Target, lumazine-binding protein from Burkholderiales: MKLPLAILATTLLACHPAGAQSTAPAEAIFSQYQSRERSFDPGIADLYCDTARIRNVRIYPNGQQRAVEVPAARYQQMIRDAMPLAREKGDYSTYSAVAFTPEGAGVRVTASRYSVLRQYTSPISLLIGACQGGRWAILEELSQSRP

Starting minibinder: MTEEELEELIEELRKDYNVSVIKFDEPLTEEELEDLVEVFYARFGFSFDGEDVELYSNSGLGPKDIRKYIKEDFSRADFVIVGPDRFIILVRKK

Backbone model:
Amino acid sequence: MKLPLAILATTLLACHPAGAQSTAPAEAIFSQYQSRERSFDPGIADLYCDTARIRNVRIYPNGQQRAVEVPAARYQQMIRDAMPLAREKGDYSTYSAVAFTPEGAGVRVTASRYSVLRQYTSPISLLIGACQGGRWAILEELSQSRP
Amino acid sequence: MTEEELEELIEELRKDYNVSVIKFDEPLTEEELEDLVEVFYARFGFSFDGEDVELYSNSGLGPKDIRKYIKEDFSRADFVIVGPDRFIILVRKK
């Protein structure tokens, strides 16, 4: 009898993981991240989960590093309220070497961030995945900066 | 500094600066404020032509002290004024 085997084979195909999650939702979030930044839209803050981990490492010329973390809600408020001034200064970044890599149940975005005002490039990493309620959002932002 | 005094200072500064106020629901510790300032400067490309001005209202600084800092040595710079429950970001007009 081949019917149970065909069902098991279908189950095995369903149980053969297609790999990690599709990167398409993260690609959409990162596309909005770039476009909202470029238009100085305060709504870029809405792309973050309110429990996101926000970490920056500042790298000094002598090689010392200082890391800081801030609560997502405070970071979101800072971004939201600073965007009108960022528009006045022409303060945005461009992104290159963008890669999307499945990571757990989410997608890691890595890129080279070029600041047009500060005229330097730094690495940035975003973990994008399901926030509370299932909405896809930024769960982690890891960035570097120079003094 | 009273809330009224701060509002008067901000209105005076709006003559020369575009101002954004980031007010938090609860007061932050000095360490939390310093961390937020670091992340703010890392996230945004604003730069000062001189030293950053970080003013903490819990240190007893009043409007005159803040005006003096802004006018004496940093007239060309952007500023961040830091109180226990807010950032005030100043971007010089022009």

All structures and effects described here come from computation, and none has been measured in the laboratory.

## Round 1

Binder N18 touches target E88, R43 forms a salt bridge with target E37, F46 lies against target L85, A86 and K89, and F87 meets target M78. What does N18L+R43K+F46L+F87Y do?

Prediction: A large loss. The variant cannot be placed reliably on the target, so no single swap can be blamed. The starting design remains the baseline.

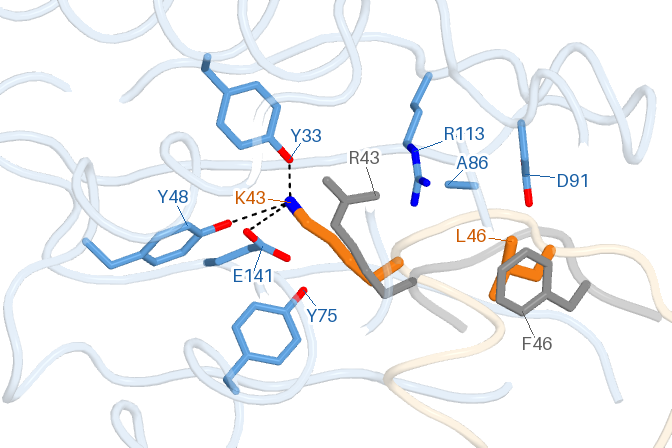
R43K and F46L near target Y75, A86 and R113, with old side chains gray, new ones orange and target residues blue. These views use one predicted model apiece and draw its polar contacts as dashes; the description keeps to bonds found in a majority of the models.

## Round 2

The backbone of binder K23 hydrogen-bonds to target Q77, D35 touches target V68, and R43 contacts target E37 and Y75. How does K23Y+D35G+R43M fare?

Prediction: The effect is strongly negative, and the binding position becomes uncertain. Glycine may weaken the binder's second helix, though its share is unknown.

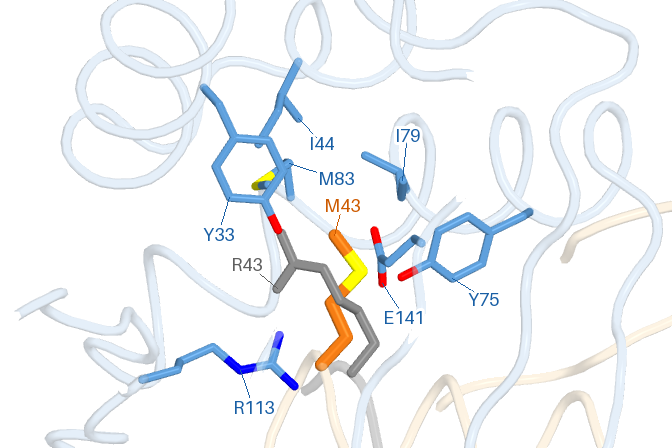
R43M near target Y33, Y75 and I79.

## Round 3

Binder I22 rests against target Q77, M78 and D81, R43 pairs with target E37, and F44 contacts target I79, A82 and A86. What follows from I22F+R43H+F44G?

Prediction: These swaps are expected to destabilize the complex greatly. No dependable arrangement emerges. One plausible cause is removing the F44 ring from a nonpolar patch.

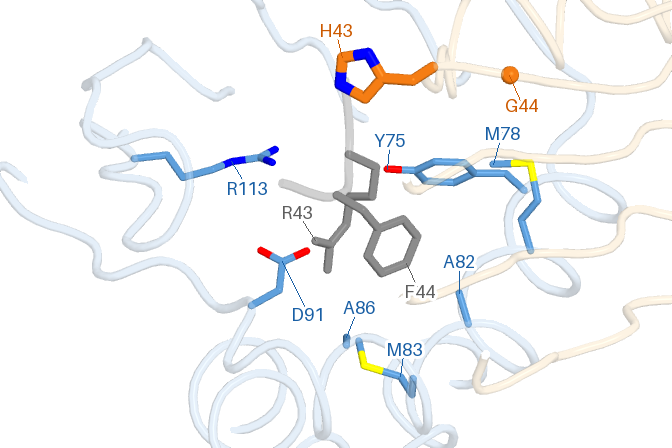
R43H and F44G overlaid on the baseline pose, near target Y75, A82 and A86.

## Round 4

Binder N18 touches target E88, S20 meets target L85 and hydrogen-bonds to the target's D81 backbone, and F24 lies against target R74 and Q77. What does N18L+S20A+F24Y bring?

Prediction: A gain, and this becomes the baseline. L18 adds contact with target L85, which A20 still touches despite losing the hydrogen bond. Y24 keeps the ring contacts and hydrogen-bonds to the backbone of target R74. Both the nonpolar cover and the new hydroxyl may contribute.

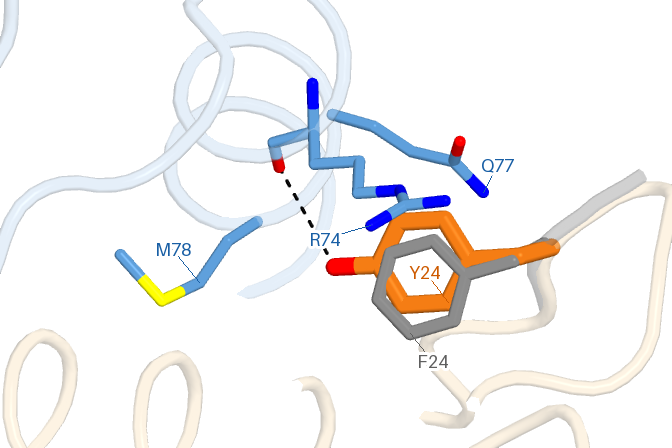
F24Y beside target R74, Q77 and M78.

## Round 5

Binder L36 touches target V70 and R74, while binder F44, F46 and F87 line the target helix from M78 to K89. How does L36R+F44T+F46I+F87G compare?

Prediction: The set is expected to be very harmful, leaving no trustworthy placement. Removing the rings probably strips away nonpolar surface, and the new arginine may repel target R74.

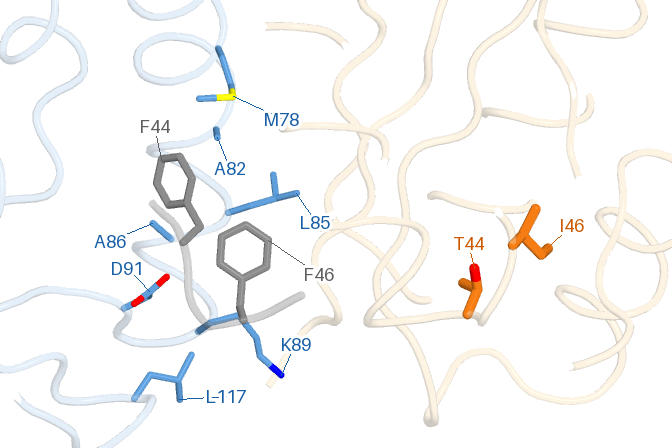
F44T and F46I overlaid on the baseline pose, near target A82, L85 and A86.

## Round 6

Binder I89, on the third strand, touches target L85. What does I89E do alone?

Prediction: A large loss, with the binder's position unresolved. A charge in this nonpolar spot is probably costly to bury and may also disturb the binder's fold.

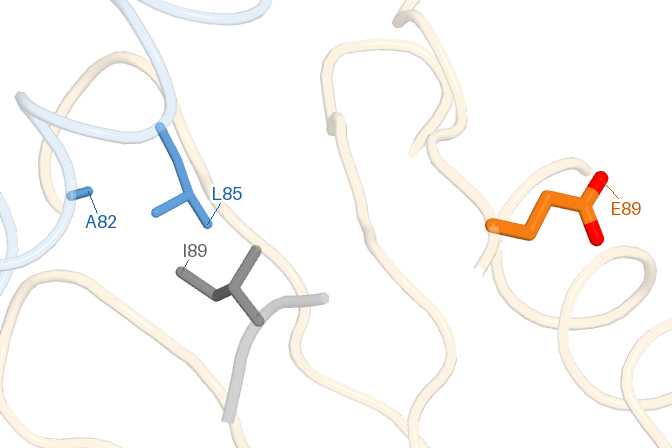
I89E overlaid on the baseline pose, near target A82 and L85.

## Round 7

Binder V21 grazes target D81, and the Y41 backbone hydrogen-bonds to target R118. Binder D35 and R43 form salt bridges with target R66 and E37, respectively. What about V21K+D35E+Y41W+R43T?

Prediction: The computed effect is strongly negative. Without a reliable structure, contacts cannot explain it, although threonine generally suits helices poorly.

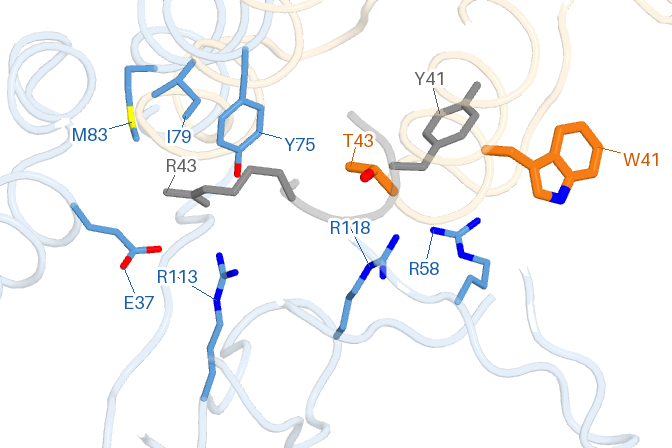
R43T and Y41W overlaid on the baseline pose, near target E37, Y75 and R118.

## Round 8

Binder S47 sits in a loop and makes no lasting contact with the target. Does S47P matter?

Prediction: It is expected to be helpful, and it joins the baseline. P47 only brushes target R118. Elsewhere, binder L36 gains contact with target M78, and binder E38 loses its salt bridge to target R58. Proline may stiffen the loop in a favorable shape.

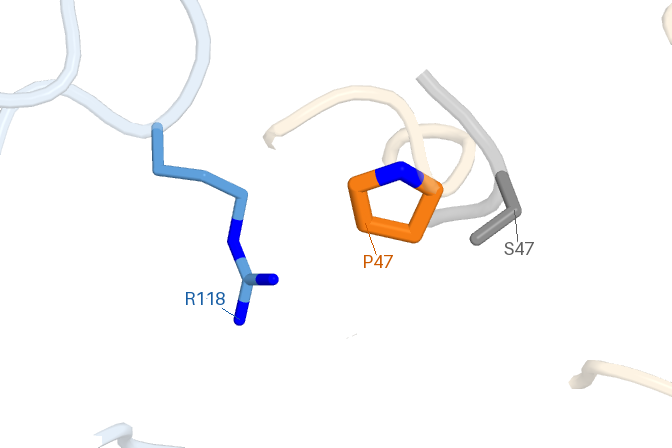
S47P beside target R118.

## Round 9

Binder R43 bonds with target E37 and Y75, F46 contacts target L85, A86, K89 and D91, and I89 also meets target L85. What comes of R43I+F46L+I89D?

Prediction: A large loss, with no settled binding geometry. As in round 6, an acid replaces binder I89, making that swap a suspect, though it is not isolated here.

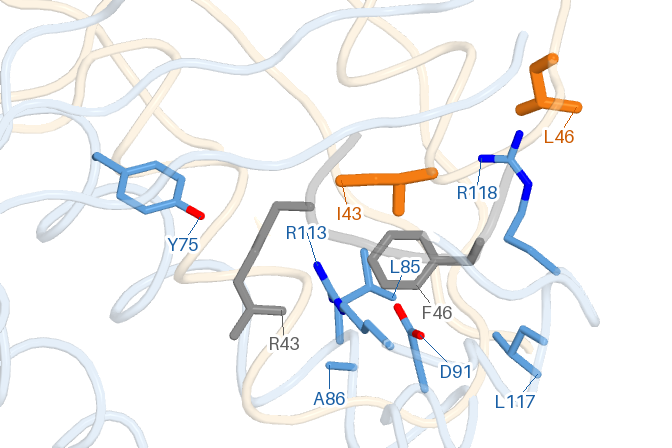
R43I and F46L overlaid on the baseline pose, near target Y75, L85 and D91.

## Round 10

Binder V39 touches target V68, V70, Y75 and M78. In the binder's loop, the G45 backbone hydrogen-bonds to target D91, F46 lies around target L85 and K89, and F48 has no regular partner. How does V39M+G45N+F46L+F48G fare?

Prediction: The combination is expected to stabilize the complex and becomes the baseline. The longer M39 keeps valine's contacts and also reaches target I54, R55 and N56. N45 hydrogen-bonds to target D91 and touches target R118. L46 leaves the target helix, and its backbone and that of G48 bond to target R58. Fuller packing and a rearranged loop are both plausible causes.

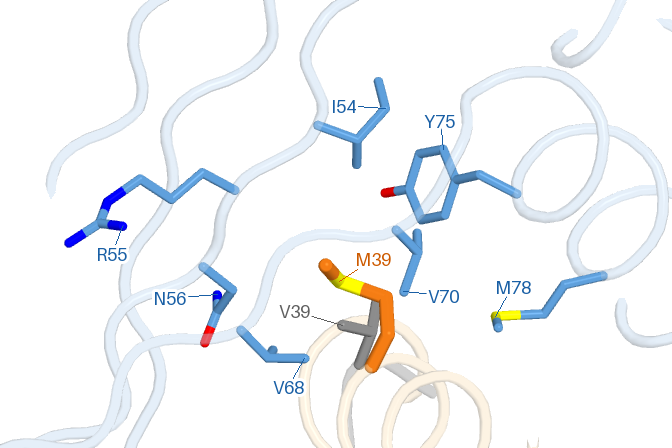
V39M among target I54, N56, V68, V70 and Y75.

## Round 11

Binder R43 pairs with target E37 and touches target Y75, while binder F74 and V80 make no consistent target contact. What does R43K+F74L+V80A do?

Prediction: The swaps appear harmless but bring no gain, so the baseline stays. K43 touches target Y75 and I79, remains near the positive target R113, and loses the salt bridge. That bridge therefore seems dispensable here.

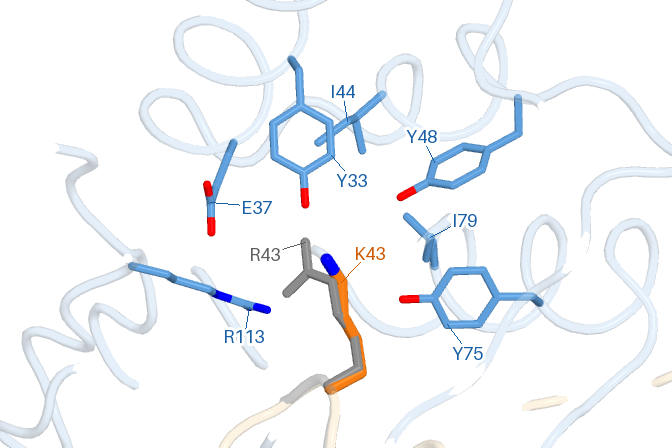
R43K near target E37, Y75, I79 and R113.

## Round 12

Binder I22 touches target M78 and D81, Y24 holds target R74 and Q77, P47 skims target R58, R118 and P147, and D49 hydrogen-bonds to target Y60. What follows from I22Y+Y24D+P47Q+D49Y?

Prediction: The effect is strongly negative. Y22 contacts target Q77 and M78, Q47 grazes target R118, and Y49 disengages. D24 forms a salt bridge with target R74, which may not repay the loss of tyrosine's ring and hydrogen bond.

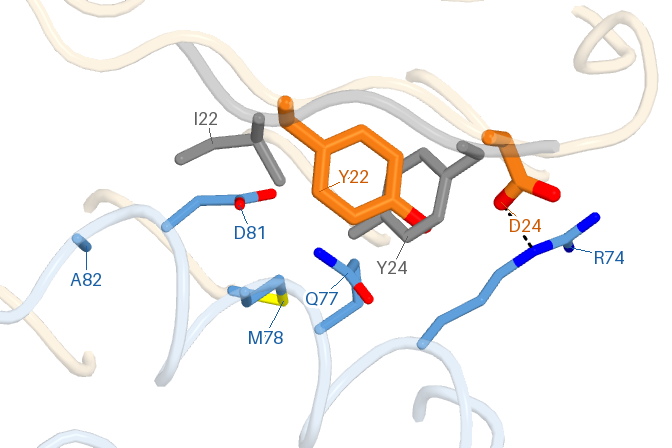
I22Y and Y24D near target R74, Q77 and M78.

## Round 13

Binder L36, in the second helix, nestles against target V70, R74 and M78. How does L36Y compare?

Prediction: This swap alone is expected to be very harmful. Y36 loses target V70, binder I22 loses target M78, and binder Y24 loses both its packing and its hydrogen bond with target R74. The larger ring probably crowds its neighbors out of place.

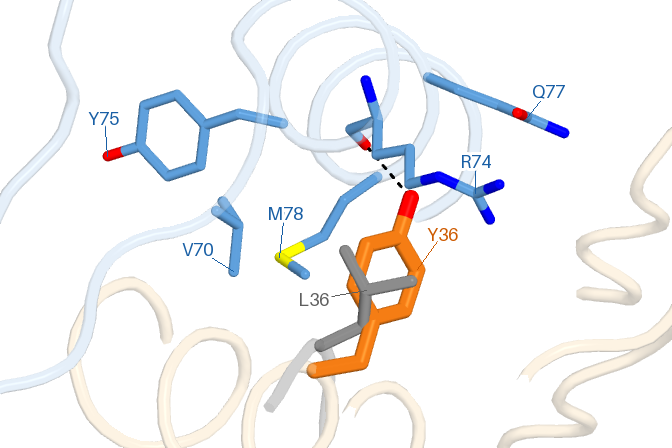
L36Y beside target V70, R74 and M78.

## Round 14

Binder V21 brushes target D81, E26 pairs with target R74, R43 pairs with target E37, and F44 covers target M78, I79, A82 and A86. What does V21R+E26A+R43K+F44N bring?

Prediction: A large loss. Both salt bridges disappear, R21, K43 and N44 make only glancing contacts, and binder Y24 loses its hydrogen bond. Since R43K was tolerated in round 11, the polar asparagine on a nonpolar patch is a likelier cause.

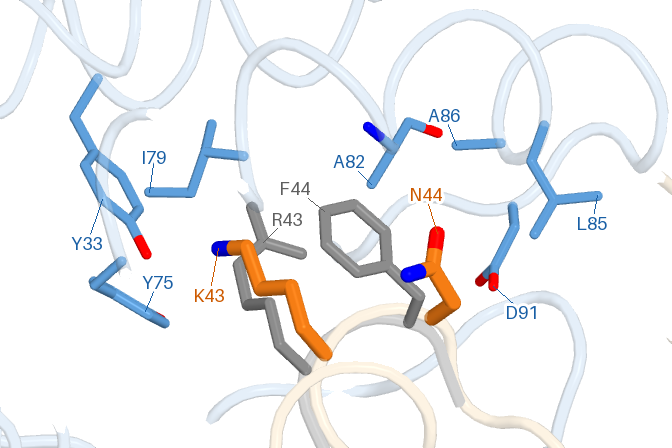
F44N and R43K near target Y75, I79 and A82.

## Round 15

Binder R92, on the third strand, has no persistent target contact. Does R92V matter?

Prediction: It is expected to destabilize the complex. V92 also stays clear of the target, while binder R43 loses its salt bridge and binder L90 replaces V91 against target L85. These shifts do not clearly explain the result, which may be indirect.

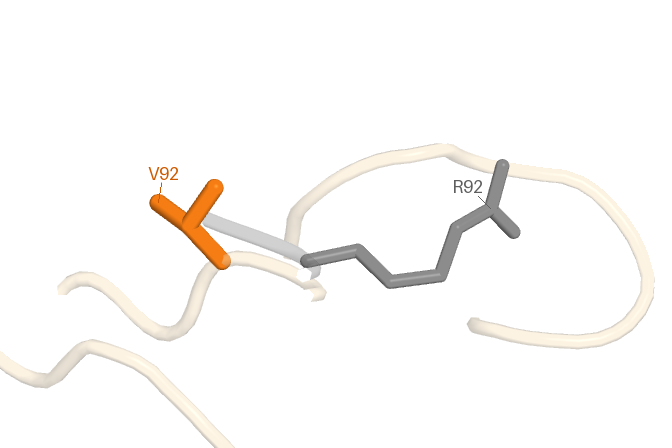
R92V, with no target residue close enough to draw.

## Round 16

Binder I22 and L36 both touch target M78, N45 contacts target D91 and R118, and P47 lightly meets target R58, R118 and P147. What comes of I22V+L36Y+N45G+P47D?

Prediction: The computed effect is strongly negative. V22 loses target M78, G45 keeps only a backbone bond to target D91, and D47 grazes target R118. As in round 13, Y36 loses target V70 and binder Y24 loses its hydrogen bond, suggesting that L36Y contributes again.

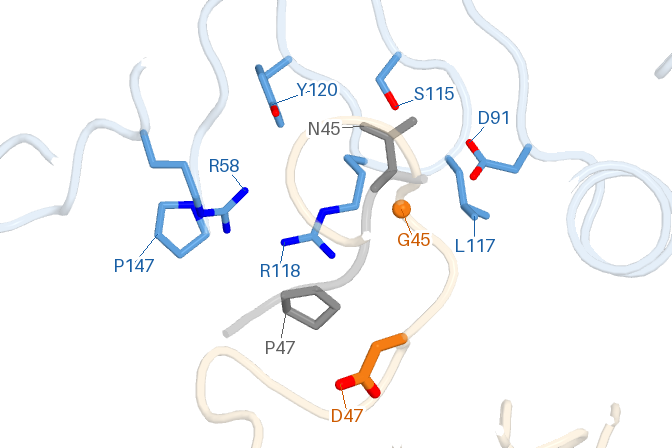
N45G and P47D near target R58, D91 and R118.

## What the target favors

The best design comes from round 10 and carries N18L+S20A+F24Y+V39M+G45N+F46L+S47P+F48G. It is a large predicted gain over the start, with a confidently modelled interface.

Final sequence: MTEEELEELIEELRKDYLVAVIKYDEPLTEEELEDLVEMFYARFNLPGDGEDVELYSNSGLGPKDIRKYIKEDFSRADFVIVGPDRFIILVRKK

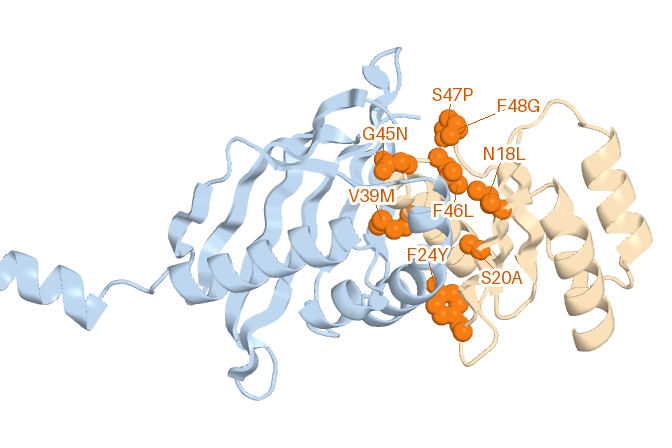
The final complex, with the target pale blue, the binder pale orange and side chains that differ from the start as orange spheres.

The predictions favor a nonpolar center on the binder's second helix: leucine at 36, methionine at 39 reaching toward target I54, and phenylalanines at 40 and 44 over target M78 and A82. Alongside it, binder L18 and A20 cover target L85, and I22 meets target M78.

Around that center, they favor polar anchors. Binder Y24 bonds to the backbone of target R74, whose charge is met by binder E26 and E32. The binder loop containing N45, P47, G48 and D49 bonds to target D91, R58 and Y60. Binder position 43 accepts arginine or lysine against target Y75. Apart from P47, the retained swaps arrived in groups, so their individual worth is uncertain.

The predictions argue against tyrosine at binder position 36, an acid at 89 and valine at 92. Less directly, they also disfavor small or polar residues at 44 and changes that dislodge binder Y24.